# A minibinder on a YhcH/YjgK/YiaL family protein, residue by residue

The target is a YhcH/YjgK/YiaL family protein from Pseudomonadota.

Target sequence: MLLSHIALLDREADHIPAALLRGLRFLAETDIESLPAGRFDIDGDRLFALVQDYDTEPKDKKRAESHARYIDIQYVARGLEVIGYAPLHHGGAVEEDRLAERDVQFFASVADETDLLLGPGSYAVFHPTDIHRPGCCDDRSRKVRKVVVKVLA

Starting minibinder: MTKEQLEERAAAALAAMRGENPEKYDYGFEVKDAAFDGESFYLVLLTSSEGEHAGVYIPQEDNPSREEVEKMNKHAIQ

Folding the sequences together gives this model.
């Protein structure tokens, strides 16, 4: 897991793997607000982006998840979002397994979860060994534009 | 990229819209210029009859002309 801000990308680039760096360059150099919400194919199944508009919800209404095939770059373009984080070995029972058809599984519980706060320009990288609970609110529901860049692991 | 590969990528982007069949999109797309990471693209924006959107980034260096990309949609793009 990596938590940072897109404004630091040029200073951090030498420490970021090339495939992730390409996804971050897309976020840094694209006018995200000019795009409609939807799916954007950047380099076939190796790299794509999901532009999403939604309201954040209380953490107890959100599910913790992980992915097996893709690394997530979760970038907040507008608003404020809390994302819960834990390493995979803190995951309890899997309550729903959609890995084969959707590359996602959901956990019934997660031990020792850490809350990550993401404002405009913030991003977090979740590898297959990182559990994340996206879409959580801080003290109230907020409108968020989120971009999830999927990088083939 | 060949025309066949471009059509395949556009179809894949549409299919990712919750398993939608690409043939459900019965109107045209908009083509824009875009750039990132030192590379130039055509961004092909697709809109469904229900107002859903998808996009495909097509590298300009290896691909058909802008006019050819626009012709892939049977409906005019403004």
């Amino acid at each position: 897991m990596l938590l940072s801000h897109i404004a630091l990308l040029d200073r951090e680039a030498d420490h970021i793997p090339a495939a992730l760096l390409r996804g971050l360059r897309f976020l840094a150099e694209t006018d995200i607000e000019s795009l409609p919400a939807g799916r954007f194919d950047i380099d076939g199944d190796r790299l794509f982006a999901l532009v999403q508009d939604y309201d954040t919800e209380p953490k107890d209404k959100k599910r913790a998840e992980s992915h097996a095939r893709y690394i997530d770059i979760q970038y907040v373009a507008r608003g404020l979002e809390v994302i819960g984080y834990a390493p995979l070995h803190h995951g309890g029972a899997v309550e729903e397994d959609r890995l084969a058809e959707r590359d996602v599984q959901f956990f019934a519980s997660v031990a020792d979860e850490t809350d990550l706060l993401l404002g405009p320009g913030s991003y977090a990288v979740f590898h297959p060994t990182d559990i994340h609970r996206p879409g959580c609110c801080d003290d109230r529901s907020r409108k968020v534009r989120k971009v999830v860049v999927k990088v083939l692991a | 990229m060949t025309k066949e590969q471009l059509e395949e990528r556009a179809a894949a982007a549409l299919a990712a819209m919750r398993g939608e069949n690409p043939e459900k999109y019965d109107y045209g797309f908009e083509v824009k210029d875009a750039a990132f990471d030192g590379e130039s693209f055509y961004l092909v924006l697709l809109t469904s009859s229900e107002g859903e959107h998808a996009g495909v980034y097509i590298p300009q260096e290896d691909n058909p002309s802008r006019e050819e990309v626009e012709k892939m949609n049977k409906h005019a793009i403004q």

Every structure and outcome below is computed, not measured: these are a structural model's predictions, likely but unverified.

## The first helix

Q: Imagine a version of this binder that differs from the template, meaning the best design so far, only by M17A. At this point the template is the starting design. The binder's M17 sits on helix 1 and makes no steady contact with the target. How would the variant's predicted affinity compare?

A: Much lower than the template's, so M17 stays. The model no longer finds a placement on the target that it trusts. The interface contacts don't explain this, since M17 wasn't really using any. One possibility is that trimming a large nonpolar side chain to a methyl group unsettles the binder itself.

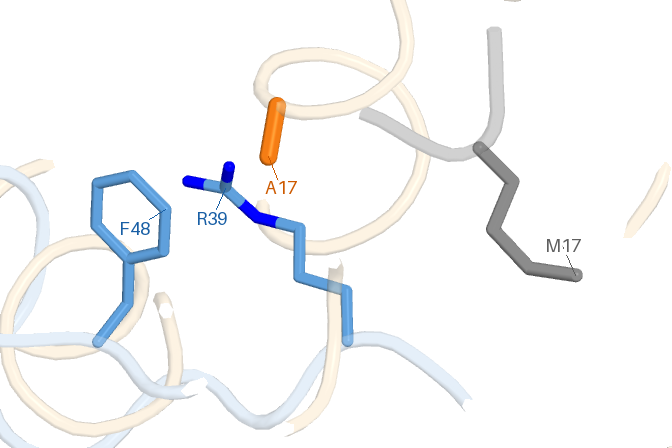
M17A on the binder's helix 1, with the old side chain in gray, the new one in orange and the target's R39 and F48 in blue. Each close-up shows one of several predicted models, with close polar atoms joined by dashes; the description keeps to bonds found in a majority of the models.

## Strands two and three

Q: Before I put G55V on the order sheet, tell me: does it hurt predicted binding? The binder's G55 is on strand 3, where its backbone hydrogen-bonds with the backbone of the target's R39 and D41.

A: Yes, predicted binding suffers badly, and the glycine is kept. The variant has no reliable placement on the target. Glycine has no side chain, so a likely reason is that valine's added bulk gets in the way where the two backbones run close together.

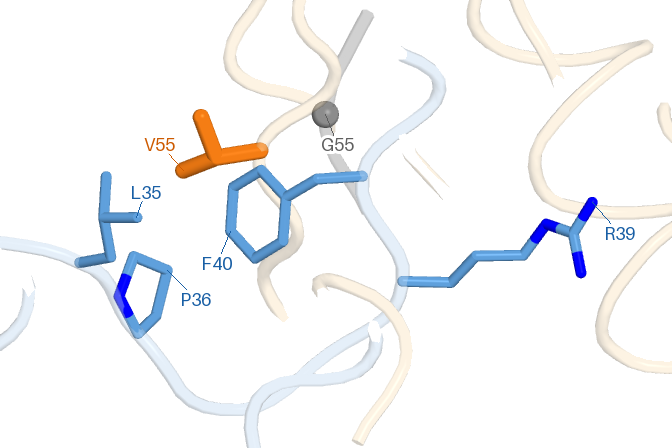
G55V on the binder's strand 3, near the target's L35, P36, R39 and F40.

Q: In the computational model, does F41W tighten or loosen the complex? The binder's F41 is on strand 2 and only grazes the target's R22.

A: It loosens the complex severely, and the template is unchanged. With tryptophan here, the predicted docking falls apart. So slight a contact with R22 can't account for a loss this large. Tryptophan is bigger than phenylalanine, and perhaps the space around position 41 can't take the extra size.

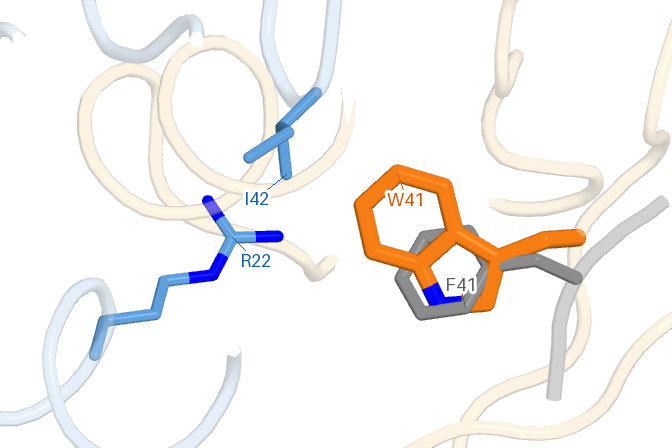
F41W on the binder's strand 2, near the target's R22 and I42.

Q: Imagine a version that differs from the template only by H53A. The binder's H53, on strand 3, rests against the target's P36. How would its predicted affinity compare?

A: It is comparable, roughly unchanged, so the swap isn't carried forward. The much smaller A53 still touches P36, although V56 nearby loses its contact with the target's D41. Proline offers a nonpolar surface, and a methyl group is probably enough to meet it here.

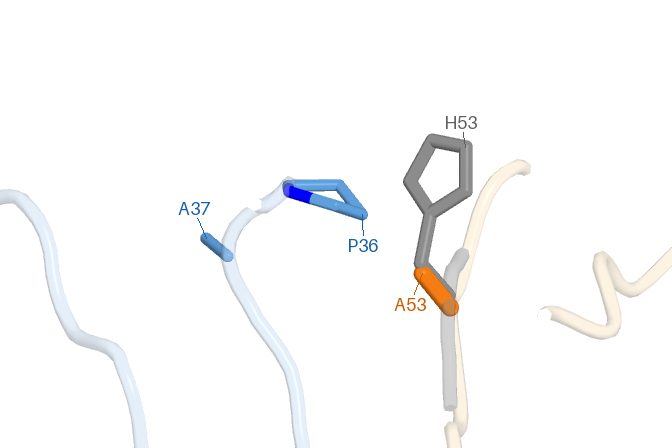
H53A on the binder's strand 3, beside the target's P36 and A37.

Q: Before V56I goes on the order sheet: does it hurt predicted binding? The binder's V56 is on strand 3, lying against the target's D41.

A: No, it's essentially neutral in the prediction, and the template keeps valine. I56 has only a marginal contact with D41. An extra carbon has little to gain beside a charged aspartate, which is probably why the larger side chain brings no benefit.

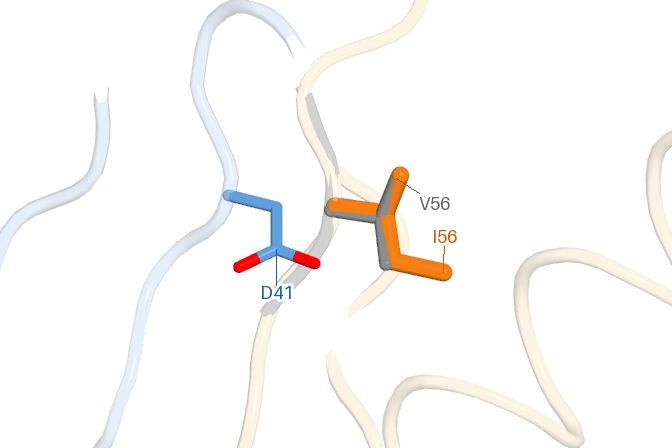
V56I on the binder's strand 3, beside the target's D41.

Q: Does Y57N tighten or loosen the modelled complex? The binder's Y57, on strand 3, covers the target's F26, F40 and I42, and its backbone pairs with that of D41.

A: It loosens it drastically, so Y57 remains. The model can't place this variant on the target with any confidence. Asparagine is small and polar, and it likely makes a poor replacement for a large ring facing two phenylalanines and an isoleucine.

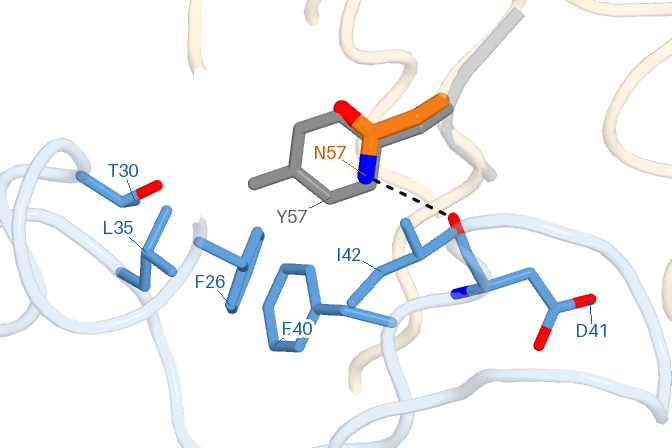
Y57N on the binder's strand 3, with the target's F26, T30, L35, F40, D41 and I42.

## The D37 loop and its neighbor on strand two

Q: Imagine a version that differs from the template only by D37Q. The binder's D37 is in the loop after strand 1. It lies against the target's R25, and its backbone hydrogen-bonds to E29. How would its predicted affinity compare?

A: Far lower, and the aspartate stays. The predicted complex loses its defined pose. Glutamine is longer than aspartate and carries no charge, so a plausible reason is the loss of a compact negative group next to the positive R25.

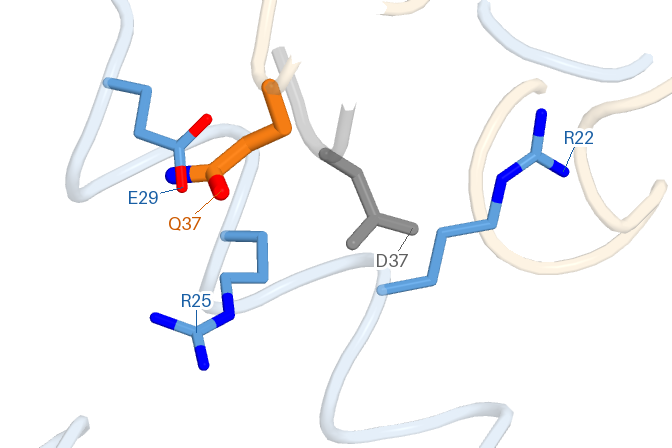
D37Q in the binder's loop, near the target's R22, R25 and E29.

Q: Before I order L43H: does it hurt predicted binding? The binder's L43, on strand 2, is pressed against the target's F40.

A: Yes, and by a wide margin, so leucine is retained. No dependable placement survives in the model. Histidine is much more polar than leucine, and that probably suits the greasy face of F40 poorly.

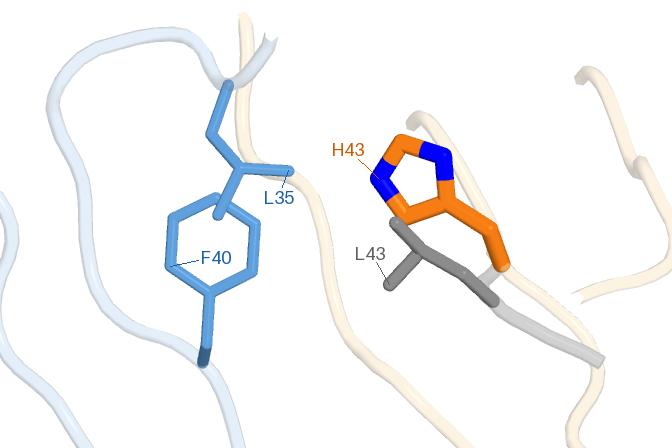
L43H on the binder's strand 2, near the target's L35 and F40.

## Strand one, then Y57 and E39

Q: In the model, does D33N tighten or loosen the complex? The binder's D33 is on strand 1 and has no steady contact with the target.

A: It tightens the predicted complex, a plain improvement, so D33N is carried forward into the template. N33 doesn't reach the target either. The changes are on helix 1, where M17 now touches the target's G44 and R18 lies against R39, two positive charges side by side. Meanwhile R9 gives up its salt bridge with D41, and V56 loses its contact with the same residue. That is a mixed exchange, and it doesn't clearly explain the gain.

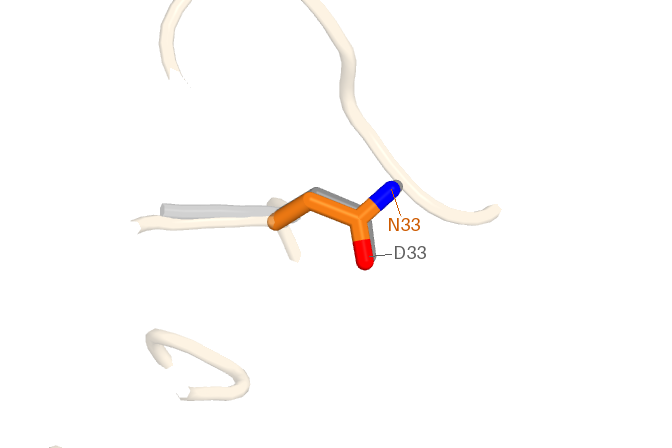
D33N on the binder's strand 1, with no target residue close enough to be drawn.

Q: Imagine a version that differs from the new template only by Y57L. The binder's Y57 still covers the target's F26, F40 and I42, with its backbone paired to D41. How would its predicted affinity compare?

A: It is lower, so the tyrosine stays. L57 keeps the backbone pairing and still touches F26 and I42, but it no longer reaches F40. Leucine is nonpolar but smaller and not aromatic, so it likely covers less of this patch than the ring does.

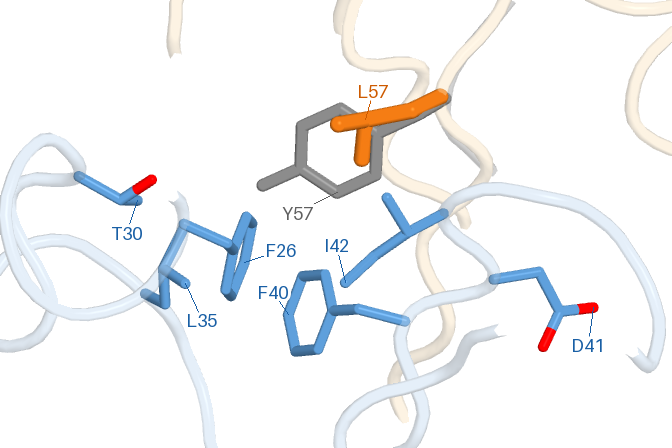
Y57L on the binder's strand 3, with the target's F26, T30, L35, F40, D41 and I42.

Q: Before I order E39N: does it hurt predicted binding? The binder's E39, on strand 2, forms a salt bridge with the target's R22.

A: No, it's essentially neutral, and the template keeps glutamate. N39 has no steady contact with the target, so the salt bridge is gone at no visible cost in the prediction. This pair of charges probably contributes little overall.

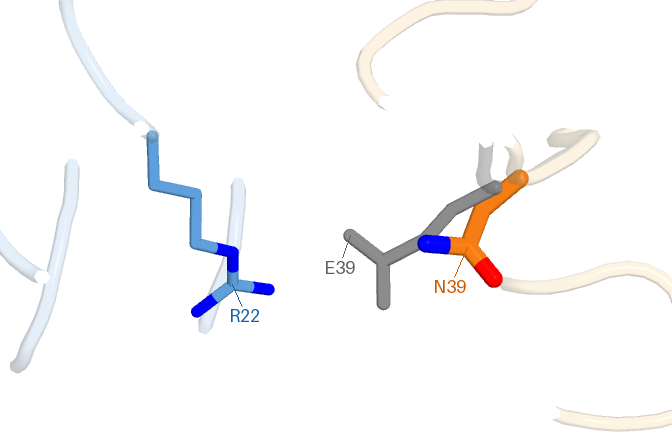
E39N on the binder's strand 2, near the target's R22.

Q: Does Y57H tighten or loosen the modelled complex? This tests the same tyrosine on the binder's strand 3, over the target's F26, F40 and I42, with a smaller, more polar ring.

A: It loosens the predicted complex, and the swap is dropped. H57 keeps the backbone pairing with D41, and its side chain adds a hydrogen bond to D41's backbone. It also touches D41 and I42, but contact with both F26 and F40 is lost. The new hydrogen bond apparently doesn't make up for the lost nonpolar cover.

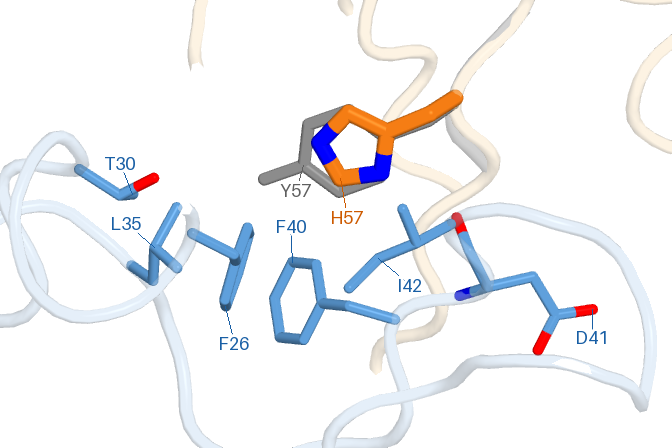
Y57H on the binder's strand 3, with the target's F26, T30, L35, F40, D41 and I42.

## The second helix

Q: Imagine a version that differs from the template only by N73L. The binder's N73 is on helix 2, with no steady contact to the target. How would its predicted affinity compare?

A: Far higher, so N73L joins D33N in the template. L73 doesn't touch the target itself. Its neighbor H75 does: it now hydrogen-bonds to the target's D41 and D45 and rests against D45. The helix 1 contacts from M17 and R18 disappear. Perhaps the nonpolar leucine helps settle helix 2 in a position where H75 can reach the two acids.

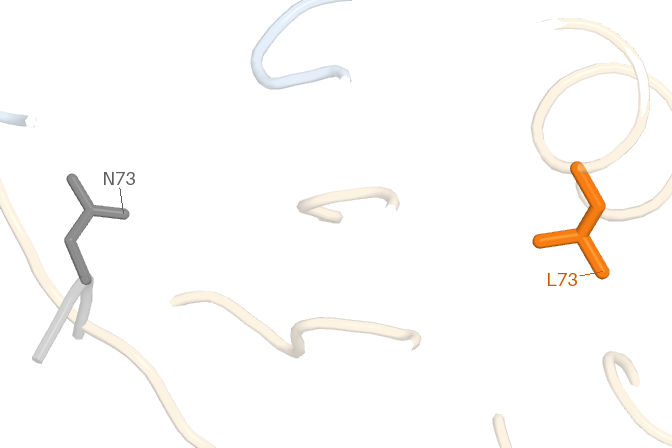
N73L on the binder's helix 2, with no target residue close enough to be drawn.

## Back across the sheet

Q: Before Y57F goes on the order sheet: does it hurt predicted binding? It removes only the hydroxyl from the binder's Y57, which lies over the target's F26, F40 and I42 and pairs through its backbone with D41.

A: No, it's essentially neutral in the prediction, and the template keeps tyrosine. F57 holds all of those contacts, while the binder's F36 loses its touch on the target's E29. The ring seems to do the work here, with the hydroxyl adding little.

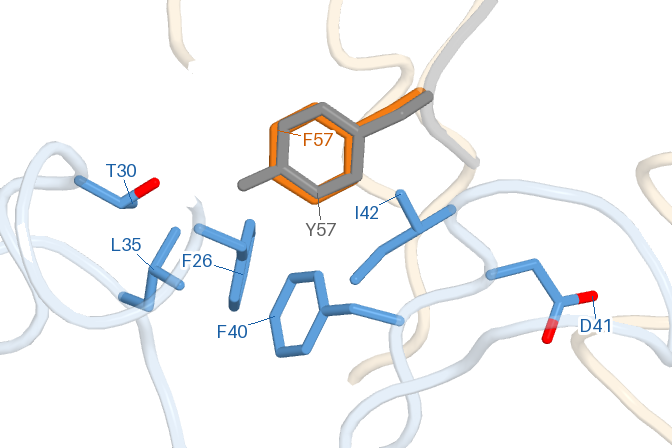
Y57F on the binder's strand 3, with the target's F26, T30, L35, F40, D41 and I42.

Q: In the model, does E39A tighten or loosen the complex? The binder's E39 on strand 2 is still in its salt bridge with the target's R22.

A: Neither; the predicted strength is about the same, and glutamate stays. A39 makes no steady contact, while H75 picks up a touch on the target's G44. As with asparagine, losing the charge pair costs nothing noticeable, which suggests again that it is a minor contributor.

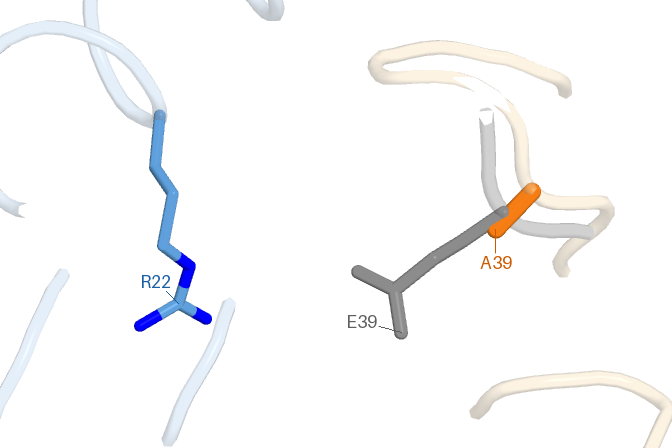
E39A on the binder's strand 2, near the target's R22.

Q: Imagine a version that differs from the template only by L45I. The binder's L45, on strand 2, covers the target's P36 and F40. How would its predicted affinity compare?

A: It is comparable, so the template stands. I45 keeps P36 but lets go of F40, and H75 no longer rests against D45. Isoleucine is as greasy as leucine and about the same size, which may be why the prediction barely responds.

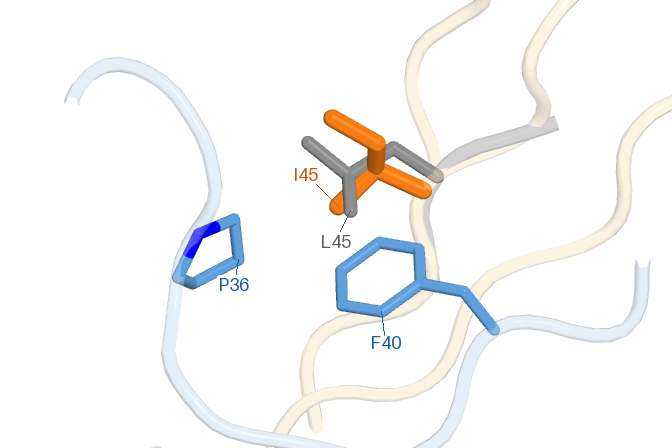
L45I on the binder's strand 2, near the target's P36 and F40.

Q: Before I order A35G: does it hurt predicted binding? The binder's A35, on strand 1, just brushes the target's E29.

A: No, the predicted effect is close to nil, and alanine is kept. G35 brushes E29 in the same way. Only a methyl group is removed, from a spot that hardly meets the target, so there was probably little to lose.

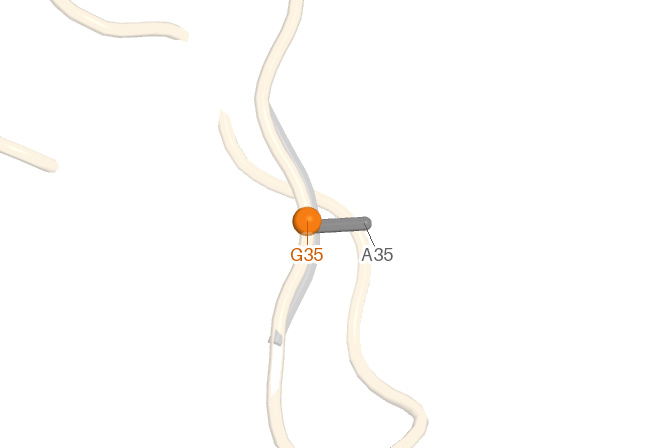
A35G on the binder's strand 1, with no target residue close enough to be drawn.

Q: Does V56T tighten or loosen the modelled complex? In the current template, the binder's V56 on strand 3 has only a faint contact with the target's D41.

A: Neither; predicted binding is unchanged, and valine stays. T56 has the same faint contact. Threonine is similar in size to valine but more polar, and at the edge of the interface that difference probably counts for little.

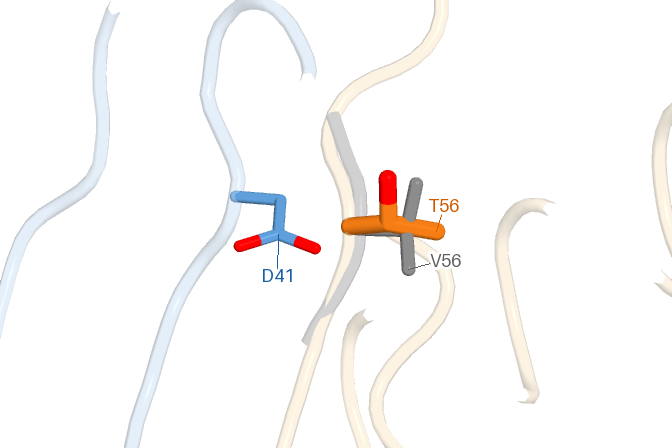
V56T on the binder's strand 3, beside the target's D41.

## The design that comes out ahead

The best design overall is the starting minibinder with two swaps, D33N and N73L. Its predicted binding is far stronger than the start's, and the model is confident of its interface.

Final minibinder: MTKEQLEERAAAALAAMRGENPEKYDYGFEVKNAAFDGESFYLVLLTSSEGEHAGVYIPQEDNPSREEVEKMLKHAIQ

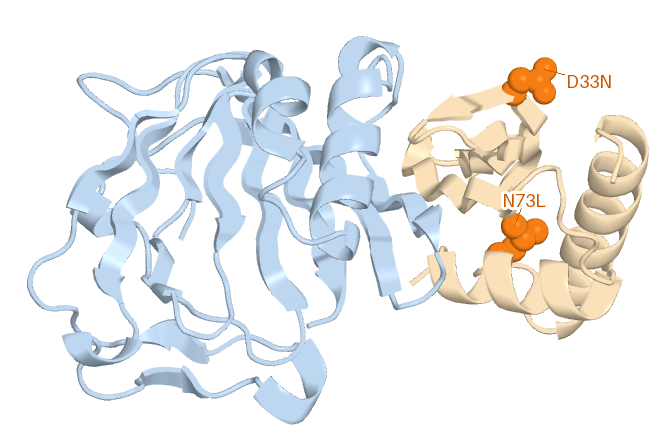
The whole final complex, with the target in pale blue, the binder in pale orange, and the side chains that differ from the start as orange spheres.

## What this target wants from a binder

The predictions favor a nonpolar, partly aromatic surface over the target's F26, F40 and I42. The binder's position 57 is central to it and calls for a large, mostly nonpolar ring: tyrosine and phenylalanine fare alike, leucine and histidine do worse, and asparagine fails badly. Position 43 wants leucine against F40 rather than histidine. Position 45 accepts leucine or isoleucine near P36. F36 covers R25, F26, E29 and I42 in the final model, but no swap tests it.

Around that surface, the predictions favor glycine at 55, where the backbones pair and valine is badly tolerated, and aspartate at 37, beside R25, rather than glutamine. On helix 2, a histidine at 75 that reaches the acids D41 and D45 accompanies the largest predicted gain, though it is N73L that brings it there, and H75 itself is never swapped.

Other positions are forgiving. The salt bridge from E39 to R22 looks dispensable, H53 can shrink to alanine, and modest changes at 35 and 56 hardly register.

What to avoid is polar replacements in the nonpolar patch, bulk at G55, and the assumption that residues away from the target are free to change. M17A and F41W are both predicted to be very damaging, while D33N and N73L help, yet none of these four positions has more than a slight direct contact in the template where it is swapped. The contacts alone don't settle why.